# Antibody Fv variants against a bacterial Sel1 repeat family protein

Target sequence: MTPEQFGKQEALPAGTPPSLAAMWHDKQNDWKAAHEAAQDDDSRDGAWVHAYLHRKEGDIGNAHYWYARAGKEPYAGSLDEEWCSITAVLLNR

Starting Fv: VH: QVQLVQSGAEVKKPGSSVKVSCKASGGFSDELYVSWVRQAPGQGLEYLGWITLSILKAKYNEKFKGRVTITADKSTSTAYMELSSLRSEDTAVYYCARRHLGDSPEYSKDYWGQGTMVTVSS VL: DVVMTQSPLSLPVTLGQPASISCRSSQSLLAGDGTNFLYWFQQRPGQSPRRLIYKASNRASGVPDRFSGSGSGTDFTLKISRVEAEDVGVYYCMQMLKPPHTFGQGTKLEIK

The site on this Sel1 repeat family protein centres on Arg55 to His64, where two helices are joined by a short loop at Gly58 and Asp59. Trp31 and the stretch from Pro74 to Leu79 also contribute. Target residues have no prefix, while the binder's heavy and light chains are marked H: and L: and numbered sequentially, not by an antibody scheme.

In the starting design, CDR-H2 surrounds Lys56 to Asp59, CDR-H1 and CDR-H3 reach Leu79, and the light chain covers Ile60, Gly61 and His64. All structures and outcomes here are computed, and none comes from an experiment.

## CDR-H2 and the light-chain edge

The first variant combines H:Ser54→Trp with L:Thr35→His. The serine, in CDR-H2, rests against Lys56 and hydrogen-bonds to its backbone, while the threonine, in CDR-L1, only grazes His64. Bearing these substitutions, the binder is predicted to bind far less strongly than the starting design. No reliable binding geometry emerges, and both are dropped. The indole may crowd Lys56, but the mutations' effects cannot be separated.

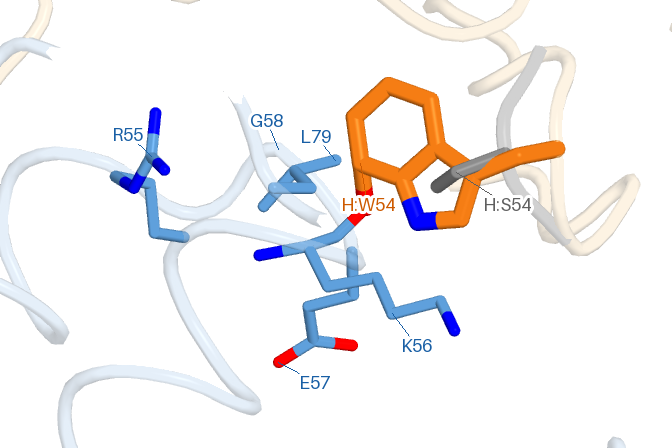
H:Ser54→Trp near target Arg55 to Gly58 and Leu79, with the old side chain gray, the new one orange and target residues blue. These views use one predicted model apiece and draw its polar contacts as dashes; the text counts only contacts that most of the models share.

H:Trp50→Gln replaces a CDR-H2 ring that lies against Gly58 and hydrogen-bonds to the Glu57 backbone. As a result, predicted affinity decreases sharply, and the Fv cannot be placed with confidence. Glutamine can donate a hydrogen bond, but it probably cannot replace a broad, flat surface over the backbone that glycine leaves exposed. The tryptophan stays.

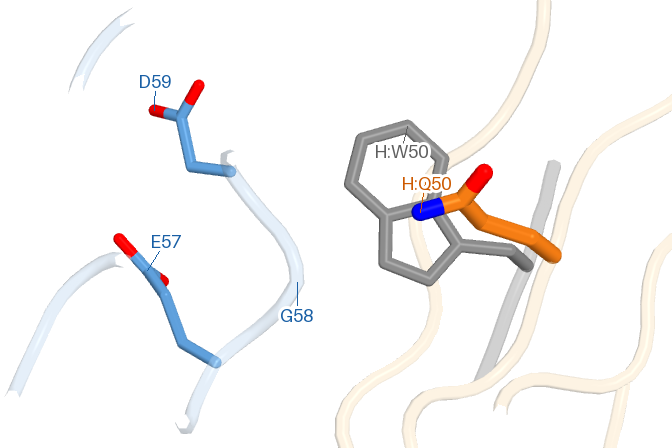
H:Trp50→Gln beside target Glu57, Gly58 and Asp59.

In CDR-L1, L:Phe37→Leu changes the residue covering Ile60, Gly61 and His64. This variant roughly keeps its computed affinity. Leucine still meets Ile60 and His64 but loses Gly61, while L:Ala31 now reaches His64 and L:Met96 reaches Ile60. These neighbours may compensate for the smaller hydrophobic side chain. With no gain, phenylalanine is retained.

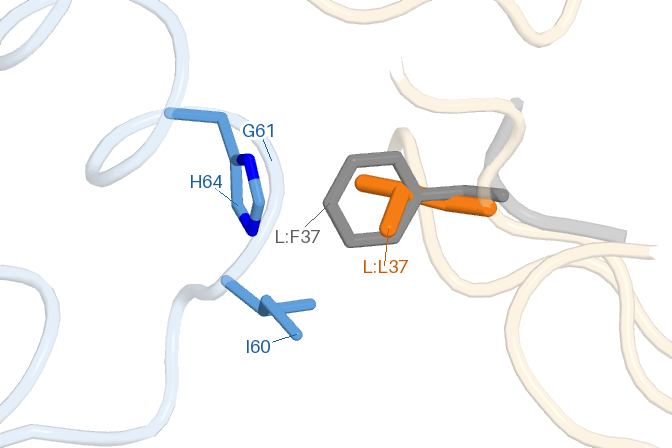
L:Phe37→Leu facing target Ile60, Gly61 and His64.

L:Thr35→Ile removes the hydroxyl from a residue at the fringe of His64. Put simply, the binder is expected to stick about as tightly as before. Isoleucine makes the same glancing contact, probably too little for its added hydrophobicity to count. The mutation is not carried forward.

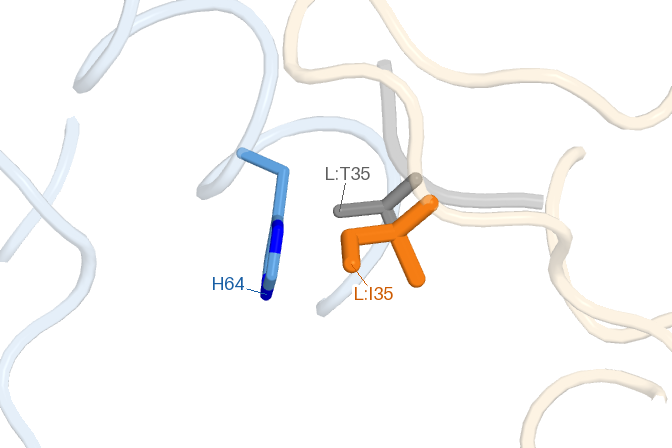
L:Thr35→Ile next to target His64.

## Around the combining site

The next variant pairs H:Asp103→Tyr in CDR-H3 with L:Lys55→Tyr in CDR-L2. The aspartate brushes His64, and the lysine has no consistent partner on the target. With both tyrosines in place, modelled binding is much weaker than for the best design so far, which is still the starting one. The complex is too uncertain for contacts to explain why. Added bulk or lost charges could be responsible, and neither mutation is kept.

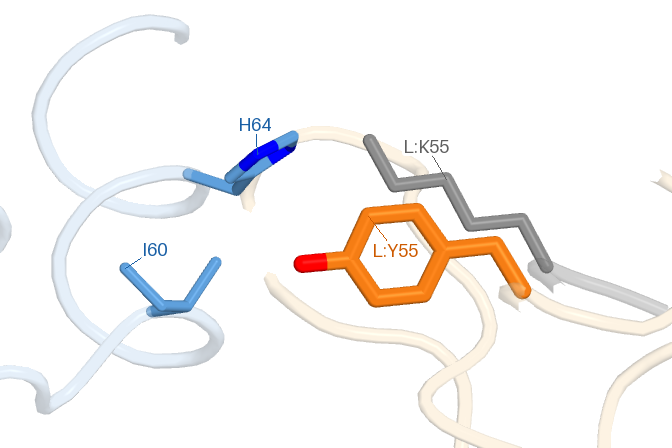
L:Lys55→Tyr near target Ile60 and His64, with the variant superimposed on the earlier design's pose.

H:Trp50→Ser and H:Thr52→Gln together alter the ring over Gly58, with its bond to the Glu57 backbone, and the threonine that leans on Glu57. Carrying this pair, the binder is predicted to bind far less strongly, with no well-defined bound arrangement. Loss of the indole may be enough, given the earlier H:Trp50→Gln result, so the effect of H:Gln52 remains unknown. Both are set aside.

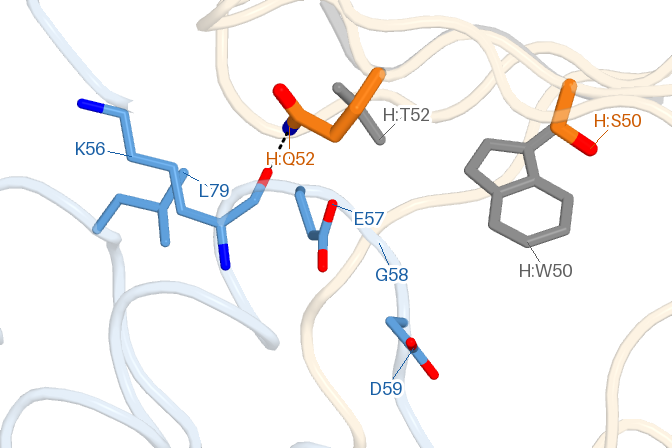
H:Trp50→Ser and H:Thr52→Gln with target Lys56 to Asp59 and Leu79.

H:Glu31→Asp shortens a CDR-H1 side chain that touches Ser78 and Leu79 and hydrogen-bonds to the Leu79 backbone. As a result, computed affinity increases. Aspartate keeps the hydrogen bond and the Ser78 contact but no longer packs against Leu79, and elsewhere H:Lys57 settles against Glu57. A shorter acid may make the same bond with less flexibility to give up. This becomes the best design so far, and later variants carry H:Asp31.

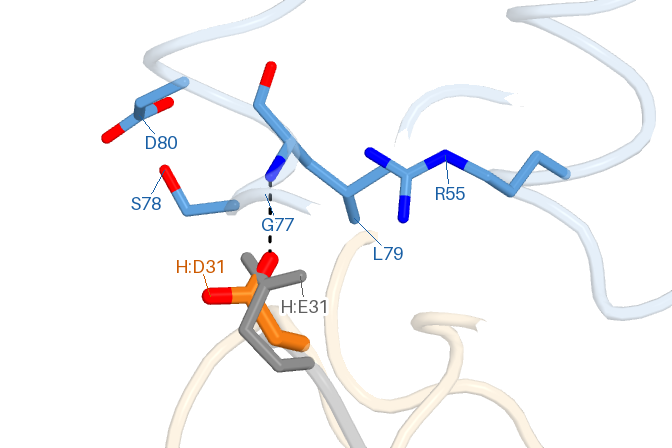
H:Glu31→Asp alongside target Arg55 and Gly77 to Asp80.

## The tip of CDR-H2

H:Ser54→Ala takes the hydroxyl off the residue that contacts Lys56 and bonds to its backbone. The variant keeps about the same predicted affinity. Alanine preserves the packing without the hydrogen bond, which suggests that the bond adds little, perhaps because water serves equally well. Serine remains in the design.

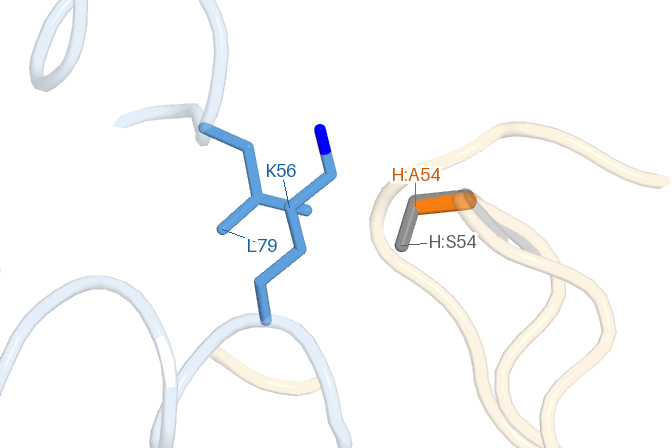
H:Ser54→Ala with target Lys56 and Leu79.

H:Ile55→Trp comes next, together with H:Tyr107→Leu in CDR-H3. The isoleucine nestles among Trp31, Lys56 and Glu57, whereas the tyrosine just skims Ala76. In the prediction, the pair makes the binder stick far less tightly. No dependable complex results, and the pair is discarded. Its closer involvement with the target makes H:55 the likelier source, though this variant alone cannot settle that.

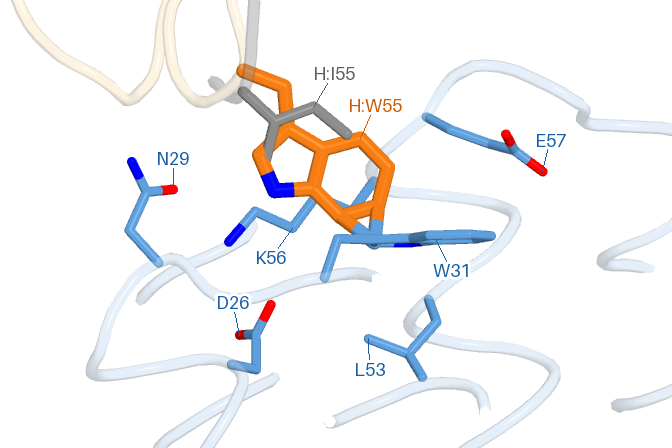
H:Ile55→Trp among target Asp26, Asn29, Trp31, Leu53, Lys56 and Glu57.

H:Ile55→Trp alone changes the same contact with Trp31, Lys56 and Glu57, leaving H:Tyr107 intact. With it in place, modelled binding is far weaker than for the best design so far, and the Fv's position is again uncertain. This mutation is therefore sufficient for a large loss, probably because a rigid indole overfills the space that isoleucine occupies. Isoleucine stays.

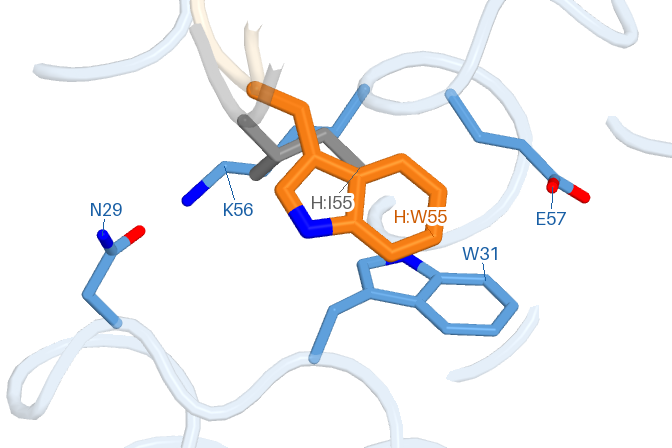
H:Ile55→Trp with target Asn29, Trp31, Lys56 and Glu57.

## CDR-H3 and CDR-H2

H:Asp103→Glu lengthens an acid that, in the best design so far, hydrogen-bonds to His64. Bearing this substitution, the binder is predicted to bind much more strongly. Glutamate keeps the bond and also packs against the histidine. The extra methylene plausibly lets the carboxylate reach its partner more comfortably while burying more surface. H:Glu103 joins H:Asp31 in the best design so far.

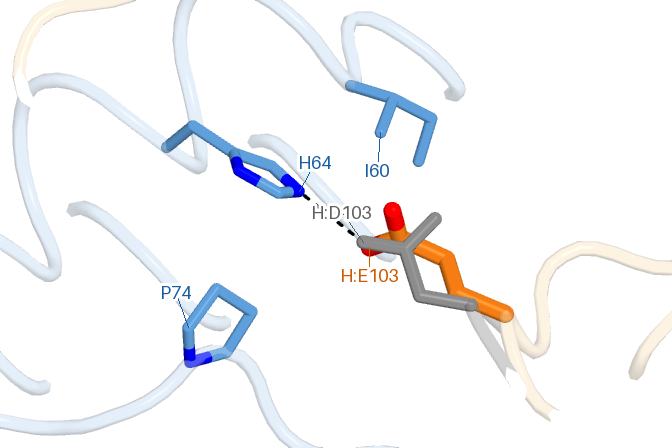
H:Asp103→Glu near target Ile60, His64 and Pro74.

Next door, H:Gly102→Glu adds a side chain where glycine only lightly meets Arg55 and Ala76. As a result, expected affinity decreases. The new glutamate rests on Ala76, but H:Glu103 loses both its hydrogen bond and its packing with His64. Adjacent negative charges may repel and shift the loop, trading a valuable contact for a lesser one. The mutation is dropped.

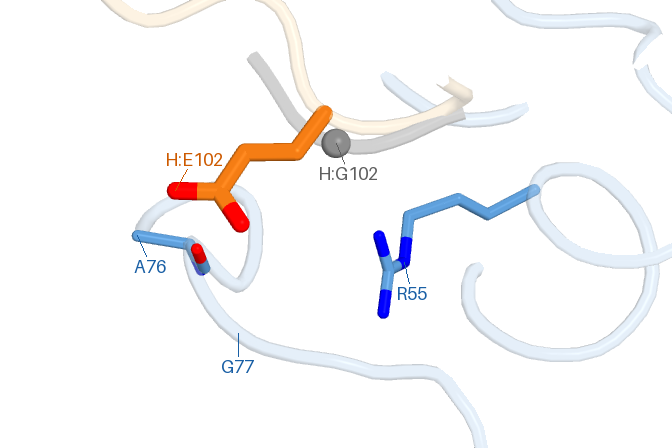
H:Gly102→Glu beside target Arg55, Ala76 and Gly77.

In CDR-H2, H:Ser54→Val replaces a serine that now simply lies against Lys56. This variant loses predicted affinity and is not kept. Valine touches Leu79 as well as Lys56, so the contacts alone do not explain the loss. A preference for small, unbranched side chains would fit this result, the tolerated alanine and the tryptophan-containing pair.

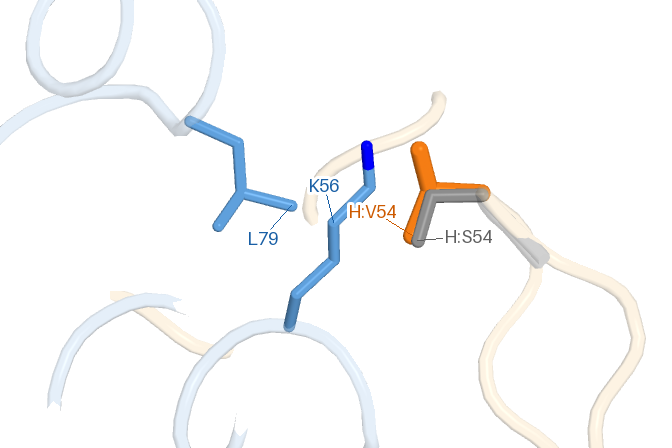
H:Ser54→Val with target Lys56 and Leu79.

H:Lys57→His changes a CDR-H2 residue that leans on Trp31 and forms a salt bridge with Glu57. In short, the binder is computed to stick much as before. Histidine gives up those interactions and packs against Glu57 instead. The salt bridge seems replaceable, possibly because H:Lys59 can also pair with Glu57. Lysine is retained.

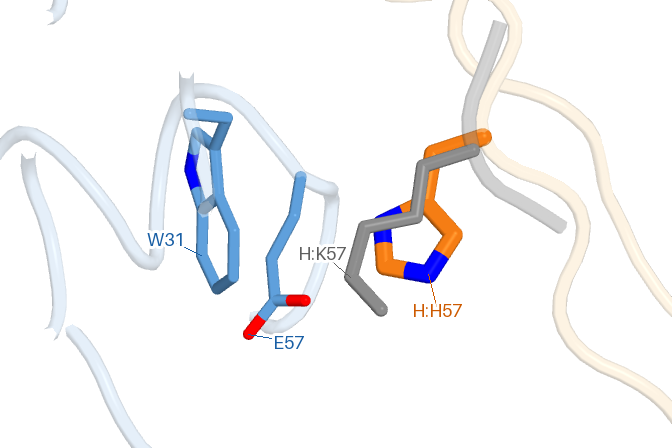
H:Lys57→His near target Trp31 and Glu57.

H:Leu101→Val and H:Gly102→Asn alter adjacent CDR-H3 residues: the leucine against Leu79 and the glycine at the edge of Arg55 and Ala76. With both in place, predicted binding is far stronger than for the best design so far, and both are kept. H:Val101 still contacts Leu79, and its backbone now hydrogen-bonds to Arg55. H:Asn102 sits against Ala76. In CDR-H1, H:Tyr33 gains a hydrogen bond to the Arg55 backbone and packing with Gly58 and Ile60.

The loops may be seating more closely together on the target. Unlike glutamate at H:102, neutral asparagine reaches Ala76 with H:Glu103 still engaged at His64. Neither mutation is tested alone, so the credit belongs to the pair.

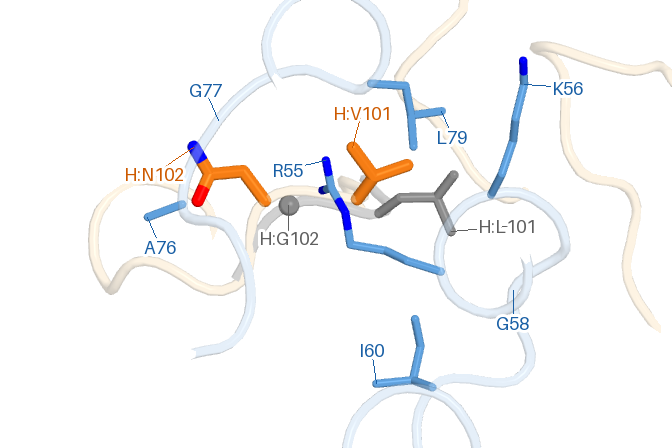
H:Leu101→Val and H:Gly102→Asn with target residues including Arg55, Gly58, Ile60, Ala76 and Leu79.

## The whole interface

The best design overall carries H:Glu31→Asp, H:Leu101→Val, H:Gly102→Asn and H:Asp103→Glu. Its interface is modelled with confidence, and its predicted binding is far stronger than that of the starting Fv.

Final Fv: VH: QVQLVQSGAEVKKPGSSVKVSCKASGGFSDDLYVSWVRQAPGQGLEYLGWITLSILKAKYNEKFKGRVTITADKSTSTAYMELSSLRSEDTAVYYCARRHVNESPEYSKDYWGQGTMVTVSS VL: DVVMTQSPLSLPVTLGQPASISCRSSQSLLAGDGTNFLYWFQQRPGQSPRRLIYKASNRASGVPDRFSGSGSGTDFTLKISRVEAEDVGVYYCMQMLKPPHTFGQGTKLEIK

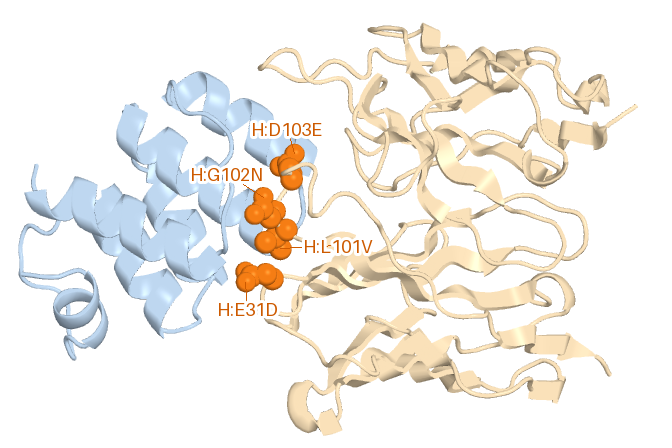
The final complex, with the target pale blue, the binder pale orange and side chains that differ from the start as orange spheres.

Around target Lys56 to Gly58, the predictions favor a closely fitted CDR-H2: tryptophan at H:50 to cover and bond to the backbone, isoleucine at H:55 beside Trp31, and a small residue at H:54. H:Thr52 adds hydrogen bonds to the target backbone, and H:Lys57 and H:Lys59 pair with Glu57, although histidine is tolerated at H:57.

Elsewhere they favor acids of matched length, with aspartate at H:31 for the Leu79 backbone and glutamate at H:103 for His64. H:Val101 and H:Asn102 are favored together, accompanied by H:Tyr33 contacts from Arg55 to Ile60. Against Ile60 and His64, either phenylalanine or leucine serves at L:37, while L:Asp33 bonds to His64 and L:Leu97 covers Gly61.

The predictions disfavor trading H:Trp50 for a smaller polar residue, tryptophan at H:55, valine at H:54, glutamate at H:102 beside H:Glu103, and paired tyrosines at H:103 and L:55. An added contact is not enough in itself, especially when it displaces an existing one.